The starting design was an 89-residue helical minibinder, modelled against the helices of a four helix bundle protein from Flavobacteriales. All structures and binding outcomes here were computed, and none was tested by experiment.

Target sequence: MASIKQLKKDINNTIGSFIEDIYIWEITHPRAEIKKSNILIDESLLLFDQLIKEINLFKIKKEKVHFKSIKQQLNDGINKMKKKLEKL

Starting design: SEEELDFLRFALIVIYAMLLRVPQTEEVEEIKKALAELKEKVDNLSKEDIKKVREVLEKVDKIVEENPEKFTKRDKEIAEAAKEIAEEL

The two are predicted to dock like this:
Amino acid sequence: MASIKQLKKDINNTIGSFIEDIYIWEITHPRAEIKKSNILIDESLLLFDQLIKEINLFKIKKEKVHFKSIKQQLNDGINKMKKKLEKL
Amino acid sequence: SEEELDFLRFALIVIYAMLLRVPQTEEVEEIKKALAELKEKVDNLSKEDIKKVREVLEKVDKIVEENPEKFTKRDKEIAEAAKEIAEEL
Repeated sequence: MASIKQLKKDINNTIGSFIEDIYIWEITHPRAEIKKSNILIDESLLLFDQLIKEINLFKIKKEKVHFKSIKQQLNDGINKMKKKLEKL
Repeated sequence: SEEELDFLRFALIVIYAMLLRVPQTEEVEEIKKALAELKEKVDNLSKEDIKKVREVLEKVDKIVEENPEKFTKRDKEIAEAAKEIAEEL
């Protein structure tokens, strides 16, 4: 079972990297609608906030099922947002 | 606190990405390089590192002020929160 520190690092790196991908998409697509990419950046930040709140709850409750749920939420959230980026 | 340092690390990553929206001058590239280096040190910031974080974030403020149309309210809030944390260190 991965540590809380590793989970935080995974969340930071995964969501941060995806946000960087959105900004790269903006500069590589001359007709990009910045309004749509800003919405997706906002969604990515909301996922970050949600997962950090879940980690704080895990620190209190110490449940293995909660830890696995946080990791799955990260993966599901990122996959959903990647599909949205592809459709821009 | 640990939570503030975790947010600071994340904010440095996001601020790096924000700067992709402005012209990539030599100054911007230097700021980006500093952000990338500092994010790796957040767990063990020396006094010199903390001073560097503050200096880099002040330079980011300048870039944001010079390019207001490139940044949303959210972008500015992230930069401000990072500065508040850096001042408390």

The binder's helix 1 made most of the interface. Its E2 and D6 paired with target K8, its F10 lay against a largely hydrophobic patch, and its A17, L20 and R21 gathered around target Y23. From helix 4, binder R74 reached target D42, and binder D75 hydrogen-bonded to target Y23.

## Mutant 1: T25E

T25E changed a loop threonine that had no steady contact with the target. The prediction was for tighter binding than the start, and this mutant became the working design. The glutamate made no steady contact either, but binder V14 now met target I19 and binder D6 gained a backbone hydrogen bond to target N12, while other contacts lapsed. These shifts did not clearly explain the gain.

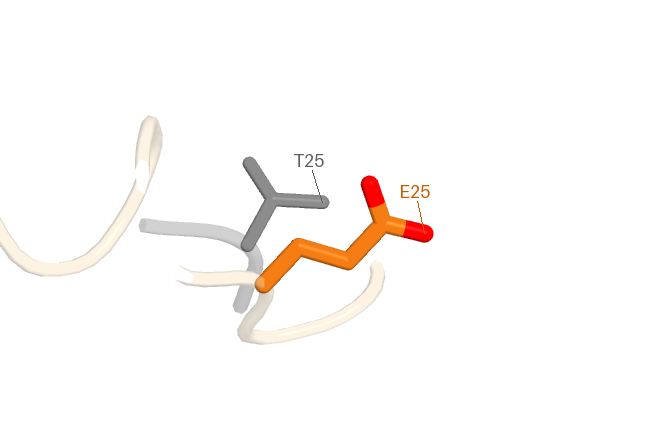
T25E, with the old side chain gray and the new one orange; target residues, blue in other close-ups, are too distant to be drawn. In every panel, a dashed line is a polar contact in that particular model; only those that persist from model to model count as bonds in the text.

## Mutant 2: D6F+A17M

Both edits fell in helix 1, where D6 bonded to target K8 and N12, and A17 rested against target E20 and Y23. So, compared with the working design, the mutant was predicted to bind far more weakly. No reliable pose emerged. A lost salt bridge or crowding by either larger side chain could have been responsible.

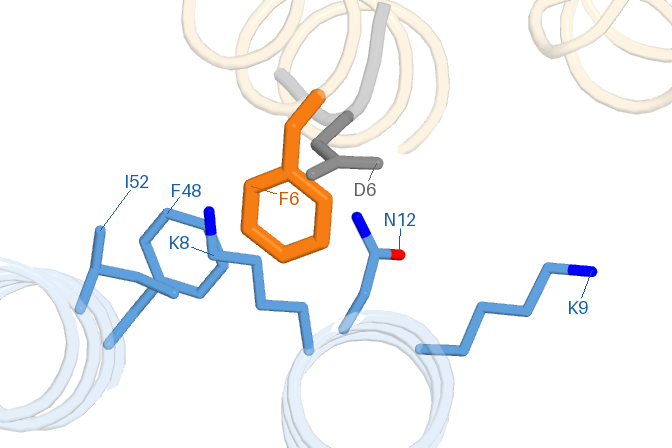
D6F, with target K8, K9, N12, F48 and I52.

## Mutant 3: L20E+E25S+A36E+A79L

Binder L20 in helix 1 leaned on target Y23, while E25 in the loop, A36 in helix 2 and A79 in helix 4 had no lasting target contact. All told, the mutant was expected to bind more weakly than the working design. The new glutamate at binder position 20 sat close to the target's own E20, and the other edited residues stayed off the interface. Charge repulsion was a plausible cause, though it was not isolated.

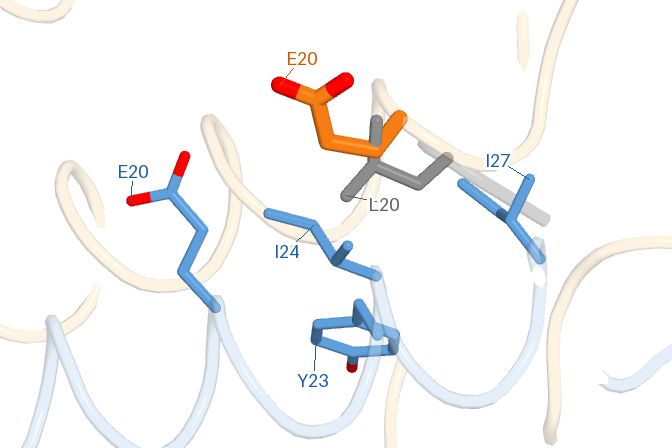
L20E, with target E20, Y23, I24 and I27.

## Mutant 4: E3D+F10W+I13Q+R74H

In helix 1, E3 paired with target K59, F10 covered target N12, I15, I19, L45 and F48, and I13 lay over target G16. R74 in helix 4 engaged target N38, I41, D42 and L45. Modelled binding came out far looser than the working design's, with no trustworthy pose. An oversized ring, a polar replacement for isoleucine or the loss of arginine's salt bridge might each have contributed.

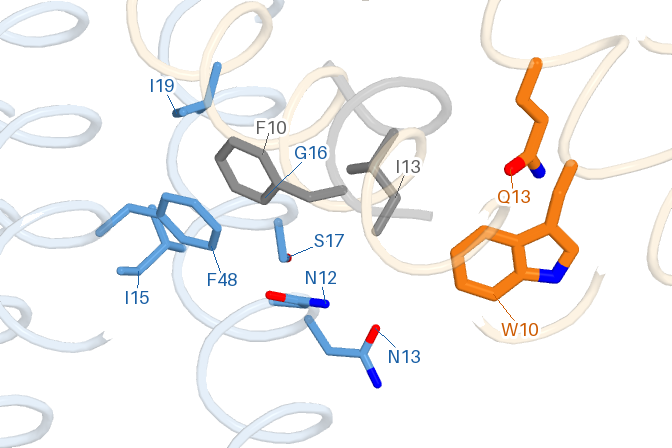
F10W and I13Q laid onto the earlier pose, with target N12, I15, G16, I19 and F48.

## Mutant 5: D75Y

D75Y replaced the helix 4 aspartate that hydrogen-bonded to target Y23. Set against the working design, the mutant was predicted to bind about equally, and it was not kept. The tyrosine only grazed target L45, while binder R74 lost its hydrogen bond to target N38 and gained a salt bridge with target D49. Gains and losses may have cancelled.

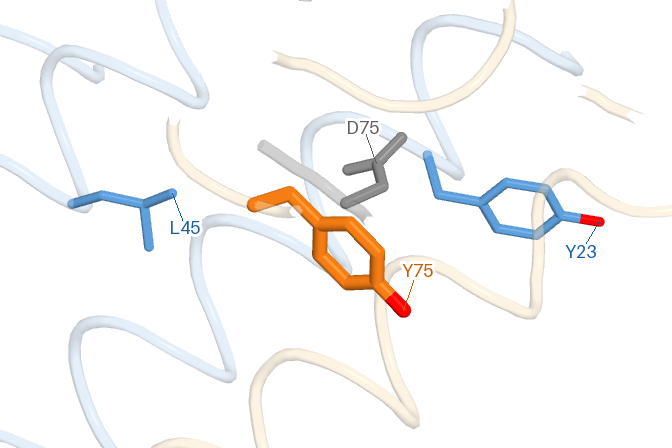
D75Y, with target Y23 and L45.

## Mutant 6: F10S

F10S removed the helix 1 ring that lay among target N12, I15, I19, L45 and F48. All told, computed binding was far weaker than the working design's, and the binder could not be placed with confidence. A small, polar serine presumably left this hydrophobic patch uncovered.

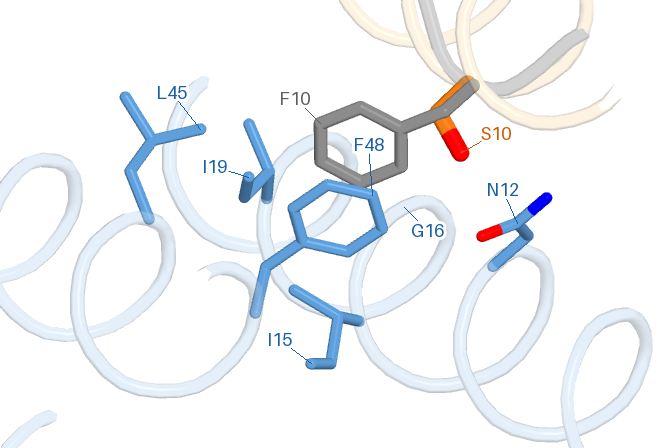
F10S laid onto the earlier pose, with target N12, I15, I19, L45 and F48.

## Mutant 7: M18L

M18L altered a helix 1 methionine that pressed against target Y23. The prediction was for much looser binding than the working design, and no dependable pose was found. Leucine is also hydrophobic, so shape was the likelier issue: its branched side chain may not have fitted where the longer, flexible methionine did.

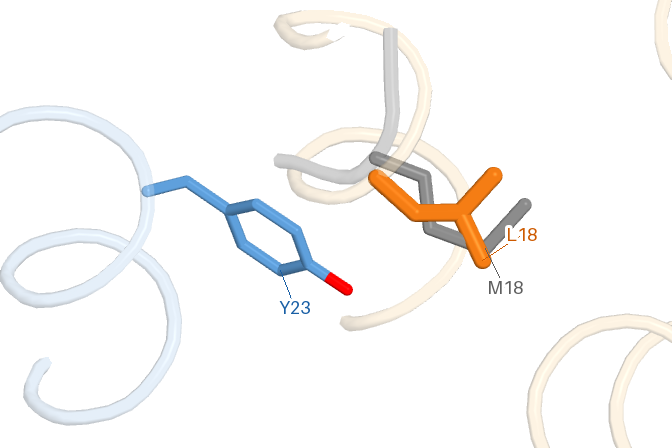
M18L, with target Y23.

## Mutant 8: R21Q

R21, late in helix 1, touched target Y23, formed a salt bridge with target E26 and hydrogen-bonded to target N38. So, against the working design, R21Q was predicted to bind more tightly, and it was carried forward. Glutamine kept only the contact with target Y23. At the helix's other end, binder E2 regained target K59 and binder D6 settled against target K8 and I52. Better seating of the whole helix may have outweighed the lost polar bonds.

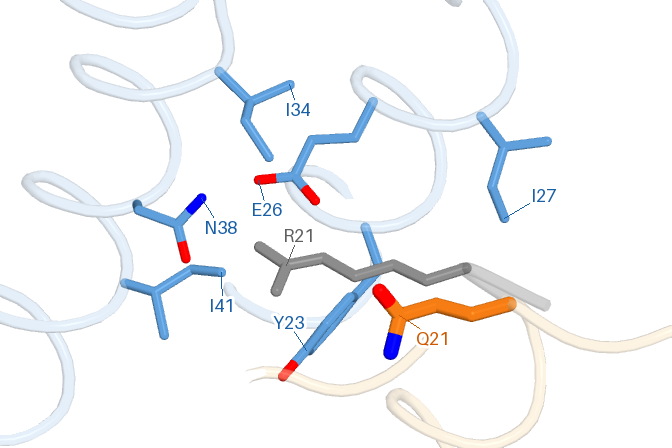
R21Q, with target Y23, E26, I27 and N38.

## Mutant 9: A11L

A11L enlarged a helix 1 residue with no steady target contact. Overall, the mutant was expected to bind more weakly than the working design. The leucine also stayed off the target, but binder D6 lost its hydrogen bond to target N56, binder F10 traded target N12 for I19, and binder F7 met target F48. The added bulk may have nudged its neighbours out of place.

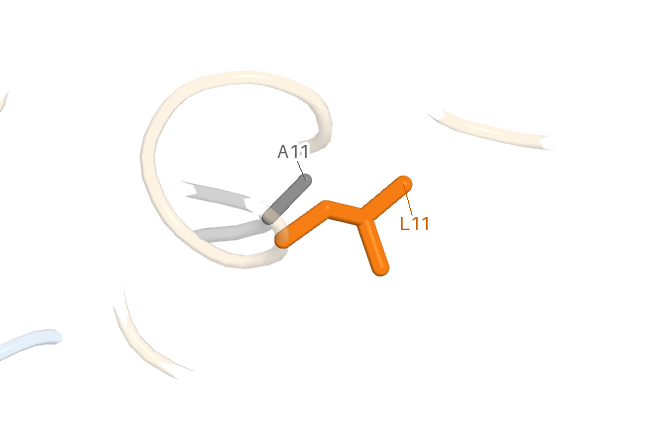
A11L, with no target residue near enough to be drawn.

## Mutant 10: Y16K+V42A

Y16 in helix 1 only brushed target E20, and V42 sat in a binder loop without lasting target contact. Modelled binding was far looser than the working design's, and the pose was uncertain. Such slight contacts did not explain the loss, although either edit might have disturbed the binder's own packing.

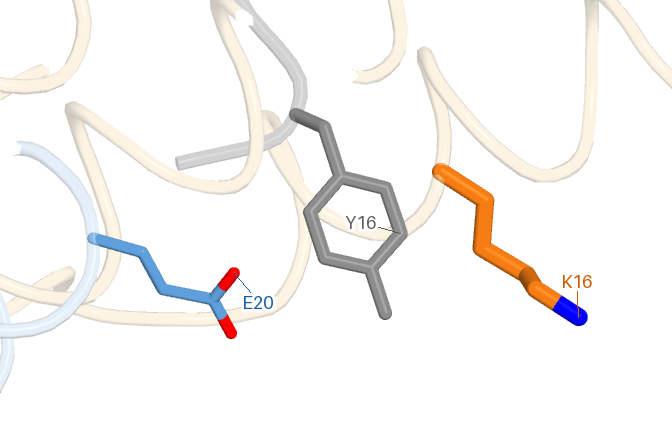
Y16K laid onto the earlier pose, with target E20.

## Mutant 11: E3D+E4K

Early in helix 1, E3 now only grazed target N56, and E4 had no steady partner on the target. So, relative to the working design, the mutant was predicted to bind more tightly, and both edits were kept. Binder D3 hydrogen-bonded to target N56, while binder K4 made no steady contact. The shorter acid may have suited that spacing, but its effect was not separated from the charge reversal beside it.

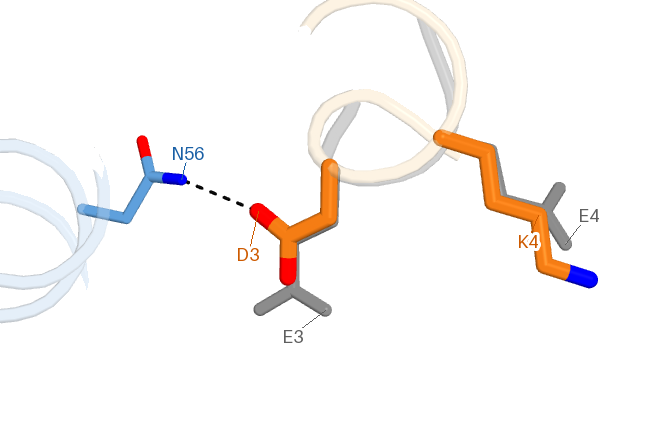
E3D and E4K, with target N56.

## Mutant 12: E65K

E65K reversed a charge in helix 3, at a position outside the interface. All told, predicted binding was about the same as the working design's, and the edit was dropped. The lysine found no target partner either, which probably explained the indifference.

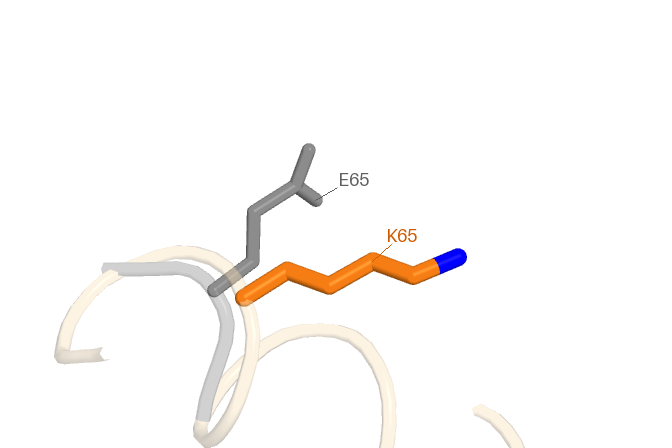
E65K, with no target residue near enough to be drawn.

## Mutant 13: D6I+D75L

D6 in helix 1 paired with target K8, touched target I52 and hydrogen-bonded to target N56, while D75 in helix 4 bonded to target Y23. The prediction was for far looser binding than the working design. The pose shifted, bringing binder I6 to target K9 and N12, and binder L75 to target L45. Binder E2 lost its salt bridges and binder D3 its hydrogen bond. Since D75Y had been tolerated, suspicion fell more on D6I, though leucine need not behave like tyrosine.

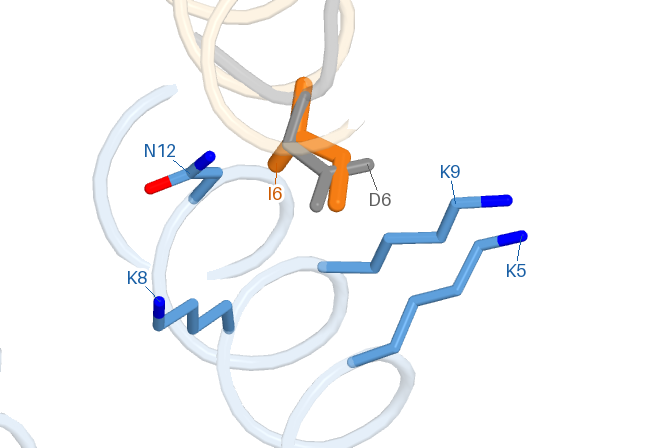
D6I, with the old binder laid onto the new pose beside target K5, K8, K9 and N12.

## Mutant 14: R9M+E29K+V53I+A81E

R9 in helix 1 lightly touched target N12, while binder E29, V53 and A81, in helices 2, 3 and 4, had no steady target contact. Set against the working design, the mutant was predicted to bind more tightly, and all four edits were kept. Binder M9 still only skimmed target N12 and the others stayed off the interface, so the contacts left the gain unexplained.

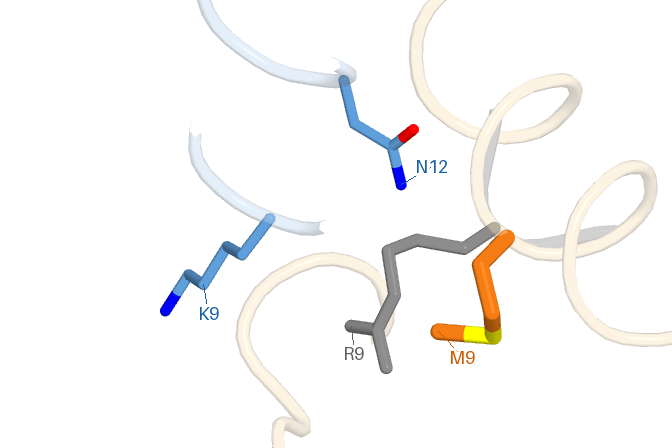
R9M, with target K9 and N12.

## Mutant 15: M9R+Q21G

In helix 1, M9 skimmed target N12 and Q21 rested on target Y23. Overall, the mutant was expected to bind more weakly than the working design. The restored arginine touched target N12 just as lightly, while the glycine lost target Y23 and scarcely reached target I27. Lost packing and glycine's poor helix propensity were plausible causes, but undoing R9M may also have mattered.

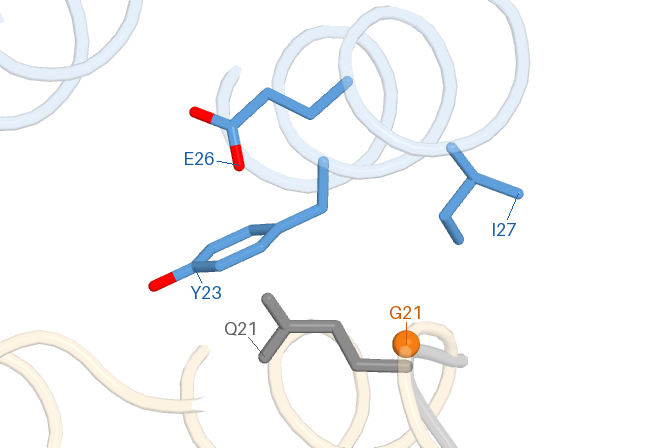
Q21G, with target Y23, E26 and I27.

## Mutant 16: E2D+D6L+I13V+R74A

In helix 1, E2 paired with target K8 and K59, D6 engaged target K8, I52 and N56, and I13 covered target N12 and G16. R74 in helix 4 held target N38, I41, D42 and L45. Modelled binding was far looser than the working design's. Binder D2 had no steady contact, L6 touched target K8 without a charge to offer, V13 kept only target G16, and A74 hardly reached target D42. Losing salt bridges on both helices probably did much of the damage.

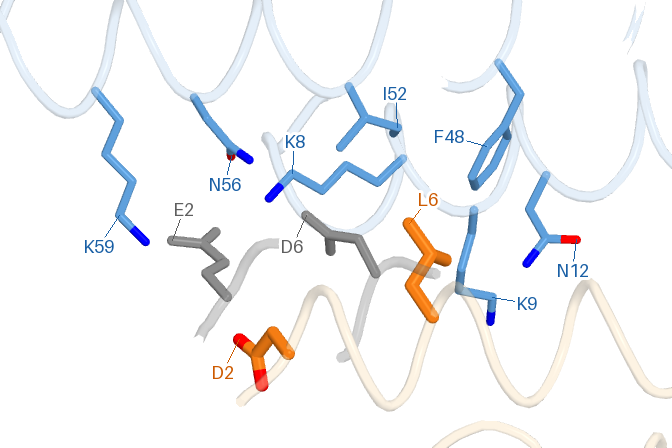
D6L and E2D, with target K8, N12, I52, N56 and K59.

## The final design and what the target favored

Mutant 14 was the best overall, with predicted binding far stronger than the start's. It carried E3D+E4K+R9M+R21Q+T25E+E29K+V53I+A81E, and its interface was modelled with confidence.

Final design: SEDKLDFLMFALIVIYAMLLQVPQEEEVKEIKKALAELKEKVDNLSKEDIKKIREVLEKVDKIVEENPEKFTKRDKEIAEEAKEIAEEL

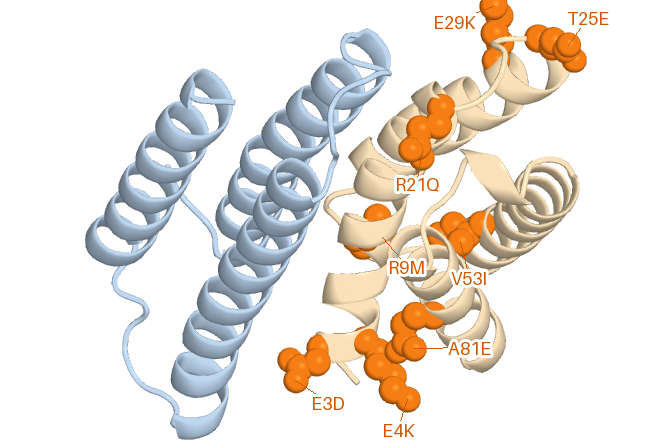
The final complex, with the target pale blue, the binder pale orange and side chains that differ from the start as orange spheres.

The predictions favored a hydrophobic centre on binder helix 1, with F10 against target I15, L45 and F48, supported by I13 over target G16 and V14 on target I19. They favored acids at binder positions 2, 3 and 6, facing target K8, K59 and N56. Around target Y23, the best binder kept a small A17, a flexible M18 and a neutral Q21. On helix 4 it kept R74 paired with target D42, while binder position 75 tolerated tyrosine.

Single edits argued against serine at binder position 10 and leucine at 11 or 18. Less certainly, because the edits came in groups, the predictions disfavored hydrophobic residues at 6, lysine at 16, an acid at 20 near target E20, glycine at 21 and the loss of arginine at 74.